Researcher: The target is a toxin from Flavobacteriaceae, with this sequence: MGNYKLSSRATVDISDIYMYGINKFGVKLSKSYVLELHQNLNLLIKHKELWRPAFYIKNGLFKYSYKSHIIFFVEDEHFVFISRILHKTMDFRSHL

The starting design is a nanobody: QVQLQESGGGLVAAGGSLRLSCAASGNIFTILTTGWYRQAPGKERELVASIGIFGETGYADSVKGRFTISRDNAKNTVYLAMASLKPEDTAVYYCAASRLYIPGDLELFARADHYWGQGTQVTVSS

How does it sit on the target?

Modeller: All three CDR loops meet a mostly helical surface. Numbering sequentially, not by an antibody scheme, F29 in CDR1 rests on target V27 and makes a backbone hydrogen bond to target Y18, while binder L32 lies against target S15 and Y18. In CDR2, F54 covers target V34, L35 and H38, and binder E56 hydrogen-bonds to that histidine. In CDR3, Y101 contacts target L6 and I14, with a hydrogen bond to H38 and a backbone one to S15. Binder I102 and P103 meet target T11 and L6, respectively.

All structures and outcomes here are computed, not measured.

Researcher: Call the best design so far the parent. Should I expect F54T with L100S to leave its binding intact, or change it?

Modeller: Change it, for the worse, in the prediction. F54T trades the ring covering target V34, L35 and H38 for a small polar side chain, and no reliable pose emerges. Binder L100 only grazes target S15, so I suspect the lost ring, though this trial cannot separate the mutations.

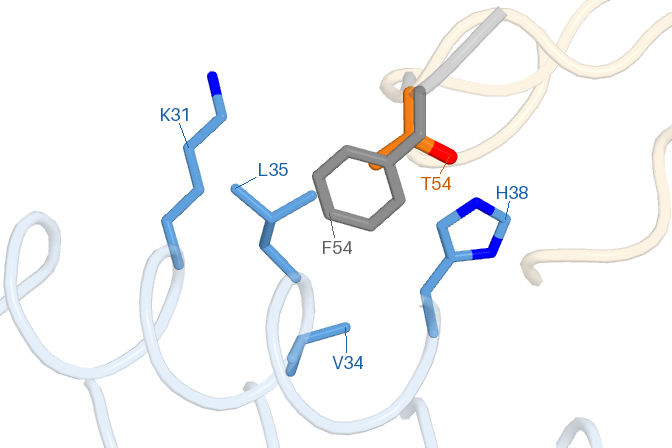
F54T laid onto the parent's pose near target V34, L35 and H38, with the old side chain gray, the new one orange and target residues blue. These views use one predicted model apiece and draw its polar contacts as dashes; the text goes by what most predictions agree on, which may be fewer bonds.

Researcher: Would Y101I with L108Q help or hurt the interaction?

Modeller: Hurt, as modelled, with no dependable pose. Isoleucine remains hydrophobic but lacks the tyrosine's reach and cannot replace its hydrogen bond to target H38. L108Q also puts a polar group where leucine brushes target L6, S8 and T11. Either could contribute.

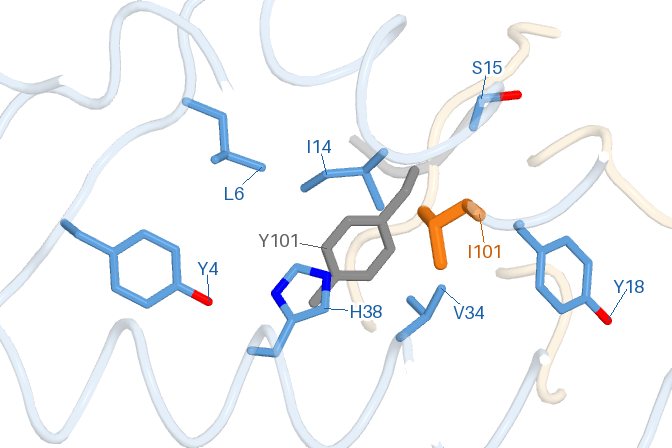
Y101I among target L6, I14, S15 and H38.

Researcher: Does Y101N alone bind less or more avidly than the parent?

Modeller: Less avidly, by prediction, and its placement is uncertain. Asparagine can hydrogen-bond, but is probably too short and polar to cover target L6 and I14 as the ring does.

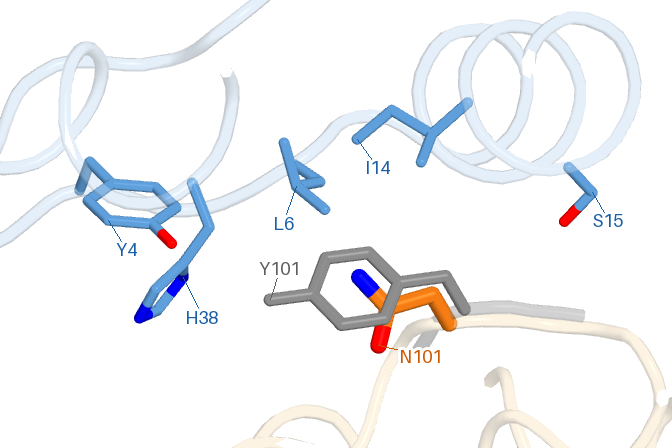
Y101N laid onto the parent's pose near target L6, I14, S15 and H38.

Researcher: Give a verdict on F54H with I102Q: tighter, looser, or the same?

Modeller: Much looser, as computed. Histidine keeps a ring, but a smaller, more polar one that may suit target V34 and L35 poorly. Glutamine replaces the hydrophobic side chain against target T11. Without a trustworthy pose, I can only reason from the parent's contacts.

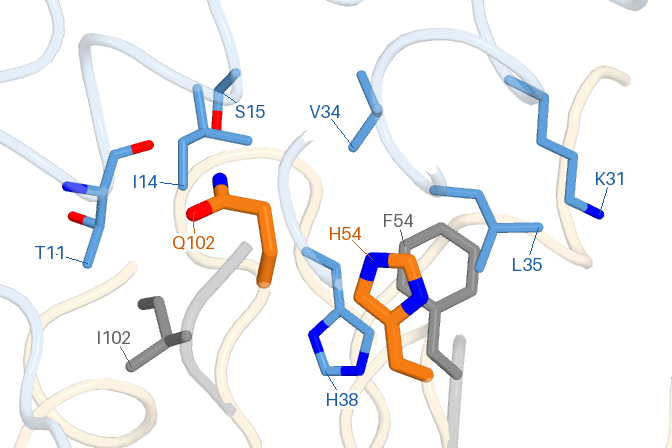
F54H and I102Q laid onto the parent's pose near target T11, V34, L35 and H38.

Researcher: Would you expect F54N with I102F to loosen the binder's hold?

Modeller: Yes, the predicted hold loosens greatly, and the pose is unresolved. Asparagine offers little nonpolar surface to target V34 and L35. A new ring at binder position 102, by target T11 in the parent, does not compensate and may bring its own crowding.

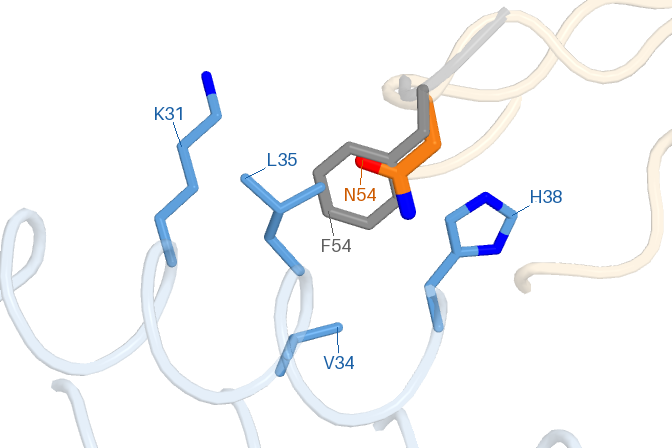
F54N laid onto the parent's pose near target K31, V34, L35 and H38.

Researcher: Should I expect F54R with L108T to change binding?

Modeller: Yes, for the worse, with no settled pose predicted. Arginine would bring a positive charge to the hydrophobic patch at target V34 and L35, near target K31, which seems a poor match. Threonine also shortens the side chain that skims target L6, S8 and T11.

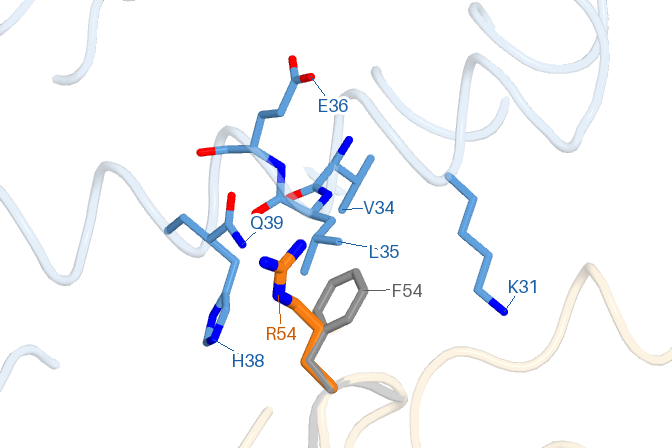
F54R laid onto the parent's pose near target K31, V34, L35 and H38.

Researcher: Would F29R with Y101I help or hurt?

Modeller: Hurt badly, the prediction says, leaving no convincing pose. A long cation replaces the ring on target V27, while CDR3 again loses its ring against target L6 and I14. The drop exceeds that of the earlier Y101I pairing, hinting that F29R carries a cost too.

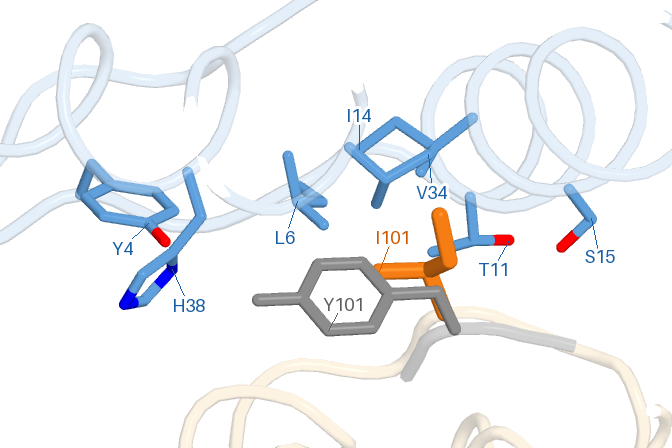
Y101I laid onto the parent's pose near target L6, I14, S15 and H38.

Researcher: Does F29D with I102Q bind less or more avidly?

Modeller: Far more avidly, as modelled, and it becomes the parent. Binder D29 keeps the backbone bond to target Y18 and the contact with V27, while binder Q102 only grazes target T11. Those contacts do not explain the gain. Aspartate might complement nearby target K31, but no salt bridge is established and neither mutation is isolated.

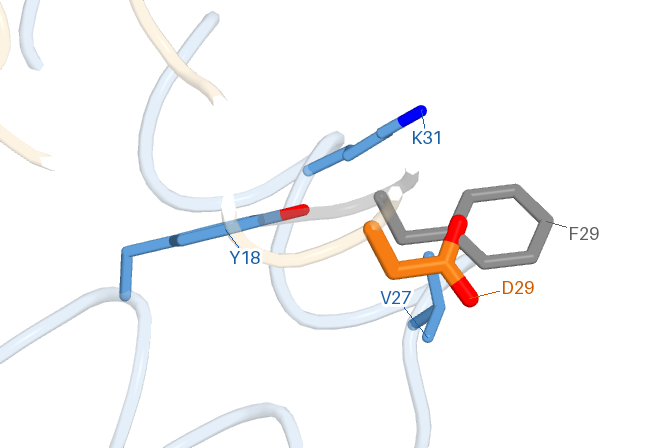
F29D beside target Y18, V27 and K31.

Researcher: Give a verdict on L32F: tighter, looser, or the same?

Modeller: Looser, by prediction. Phenylalanine keeps leucine's contacts with target S15 and Y18 and also reaches V34. The larger ring may fit awkwardly there; touching more of the target need not mean fitting it better.

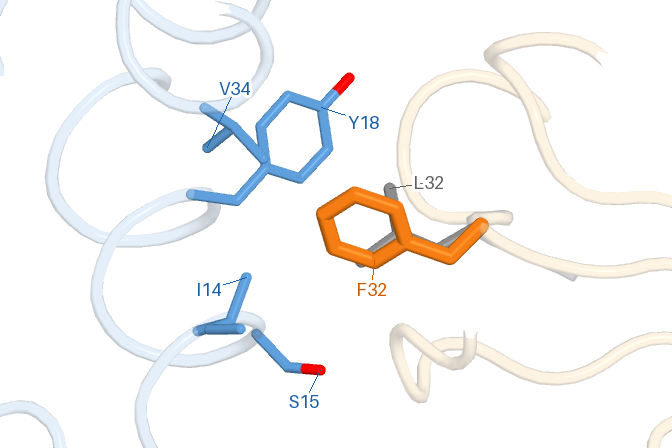
L32F among target I14, S15, Y18 and V34.

Researcher: Would you expect R99N with Y101H to loosen the hold?

Modeller: Yes, the computed hold loosens sharply, and the binder has no reliable placement. Both parent residues make backbone bonds to target S15. Such bonds need no particular side chain, but do depend on loop shape, which either mutation might disturb. Histidine also offers target L6 and I14 less hydrophobic surface.

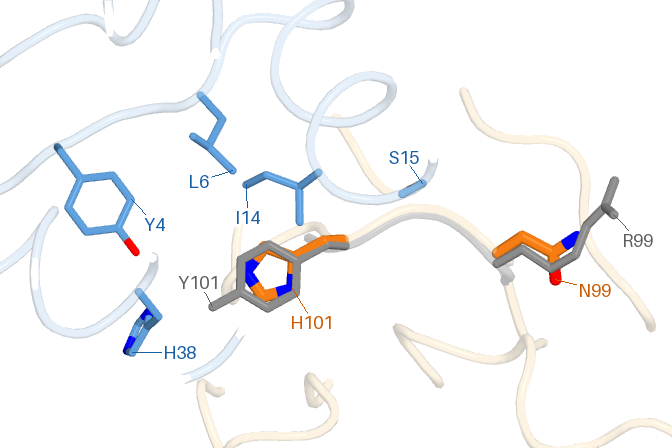
Y101H and R99N with target L6, I14, S15 and H38.

Researcher: Should I expect D29W with L100H to leave binding intact, or change it?

Modeller: Change it, much for the worse, with the predicted pose in doubt. Tryptophan removes the charge and adds bulk beside target Y18 and V27. Binder L100 rests on target V12 in this parent, a hydrophobic pairing that histidine may spoil.

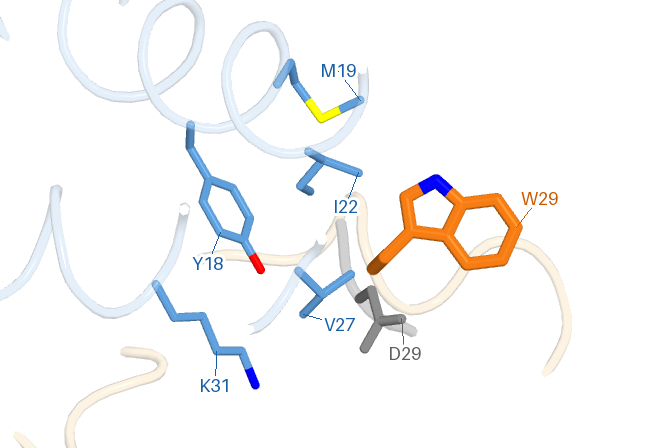
D29W near target Y18, M19, I22, V27 and K31.

Researcher: Would E56T with P103W help or hurt?

Modeller: Hurt, as predicted. Tryptophan extends proline's contact with target L6 to Y4, H38 and L41, and binder L100 and L108 gain packing against target T11 and S8. But threonine loses glutamate's hydrogen bond to target H38 and scarcely reaches it. That bond, or proline's stiffening of CDR3, may be worth more than the added packing.

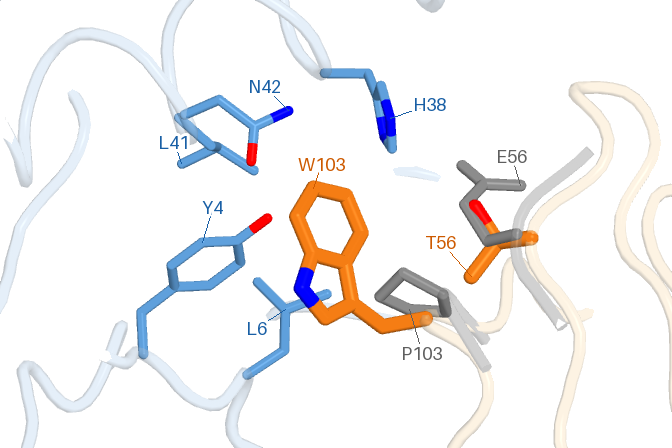
P103W and E56T with target Y4, L6, H38 and L41.

Researcher: Does L108S bind less or more avidly than the parent?

Modeller: Less avidly, as computed. Leucine only brushes target L6, S8 and T11, but serine makes no lasting contact, and binder R99 loses its backbone bond to target S15. I infer that the leucine helps support CDR3's shape.

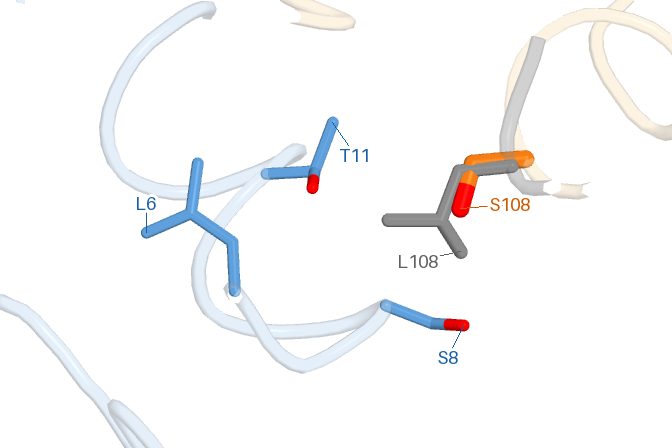
L108S near target L6, S8 and T11.

Researcher: Give a verdict on Y101F: tighter, looser, or the same?

Modeller: Tighter, in the prediction, so it is carried forward. Removing the hydroxyl costs the hydrogen bond to target H38, and the L6 contact goes too. The ring now lies against target H38 and I14, with backbone bonds to T11 as well as S15. This site apparently values the aromatic ring over its polar tip.

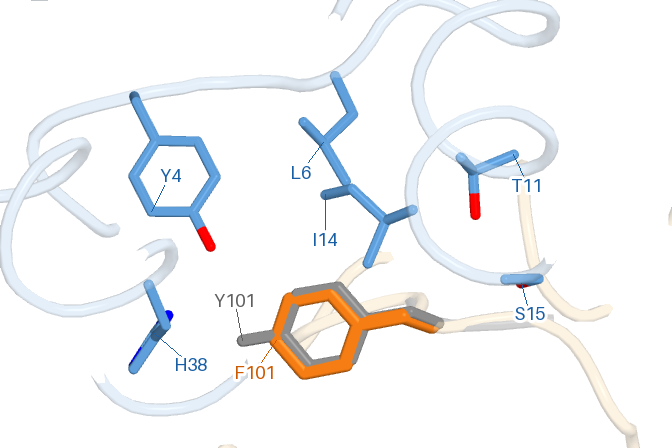
Y101F among target L6, T11, I14, S15 and H38.

Researcher: Would you expect F54L with F101V to loosen the hold?

Modeller: Yes, the modelled hold is far looser, with no credible pose. Both replacements are hydrophobic, but smaller than the rings that flank target H38 and cover I14, V34 and L35. Hydrophobicity alone seems insufficient at one or both positions.

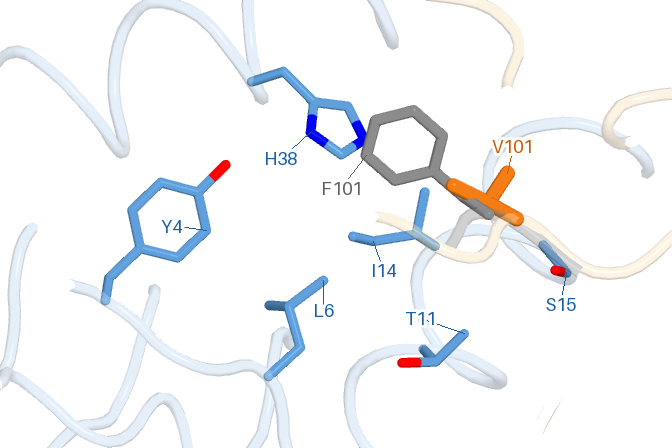
F101V near target L6, T11, I14, S15 and H38.

Researcher: Should I expect T33S with Q102I to leave binding intact, or change it?

Modeller: Change it, for the better, by prediction, and both are kept. Binder position 33 has no stable target contact before or after, and the restored isoleucine grazes target T11 as glutamine does. Elsewhere, binder F101 gains packing against target L6 and V34 but loses its backbone bond to T11, and binder R99 loses its bond to target S15. The loops may reseat around the ring, though neither mutation can take sole credit.

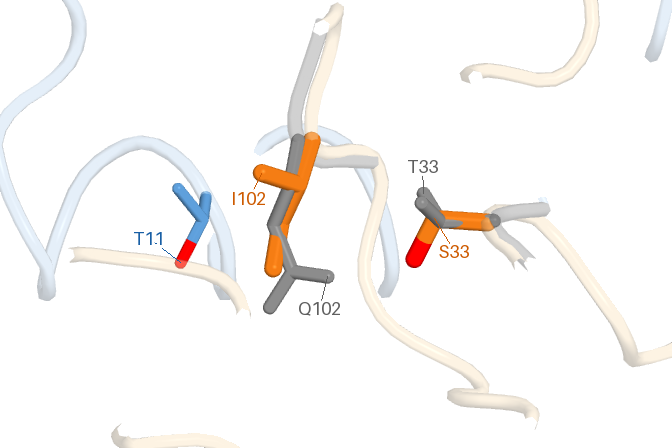
Q102I and T33S with target T11.

Researcher: Which design is best overall?

Modeller: That last one, which differs from the start by F29D, T33S and Y101F. It has a confidently modelled interface and is predicted to bind far better than the start: QVQLQESGGGLVAAGGSLRLSCAASGNIDTILSTGWYRQAPGKERELVASIGIFGETGYADSVKGRFTISRDNAKNTVYLAMASLKPEDTAVYYCAASRLFIPGDLELFARADHYWGQGTQVTVSS

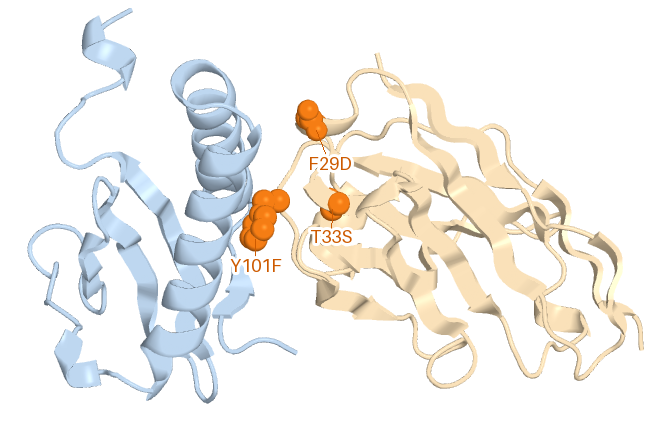
The whole final complex, target pale blue and binder pale orange, with the side chains changed by F29D, T33S and Y101F as orange spheres.

Researcher: What does this target want from a binder?

Modeller: The predictions favor two phenyl rings: binder F54 against target K31, V34, L35 and H38, and binder F101 against target L6, I14, V34 and H38, with a backbone bond to S15. Single mutations support the choice at 101; the evidence at 54 comes only from paired changes.

Around those rings, they favor binder E56 hydrogen-bonding to target H38 and aspartate at binder position 29 by target Y18 and V27, though neither is tested alone. Moderately sized nonpolar side chains complete the fit: binder L32 on target S15 and Y18, L100 on target V12, and P103 on target Y4 and L6.

They disfavor replacing the central rings with smaller, polar or charged side chains, enlarging binder L32 to phenylalanine, or trimming binder L108 to serine, however lightly it touches the target.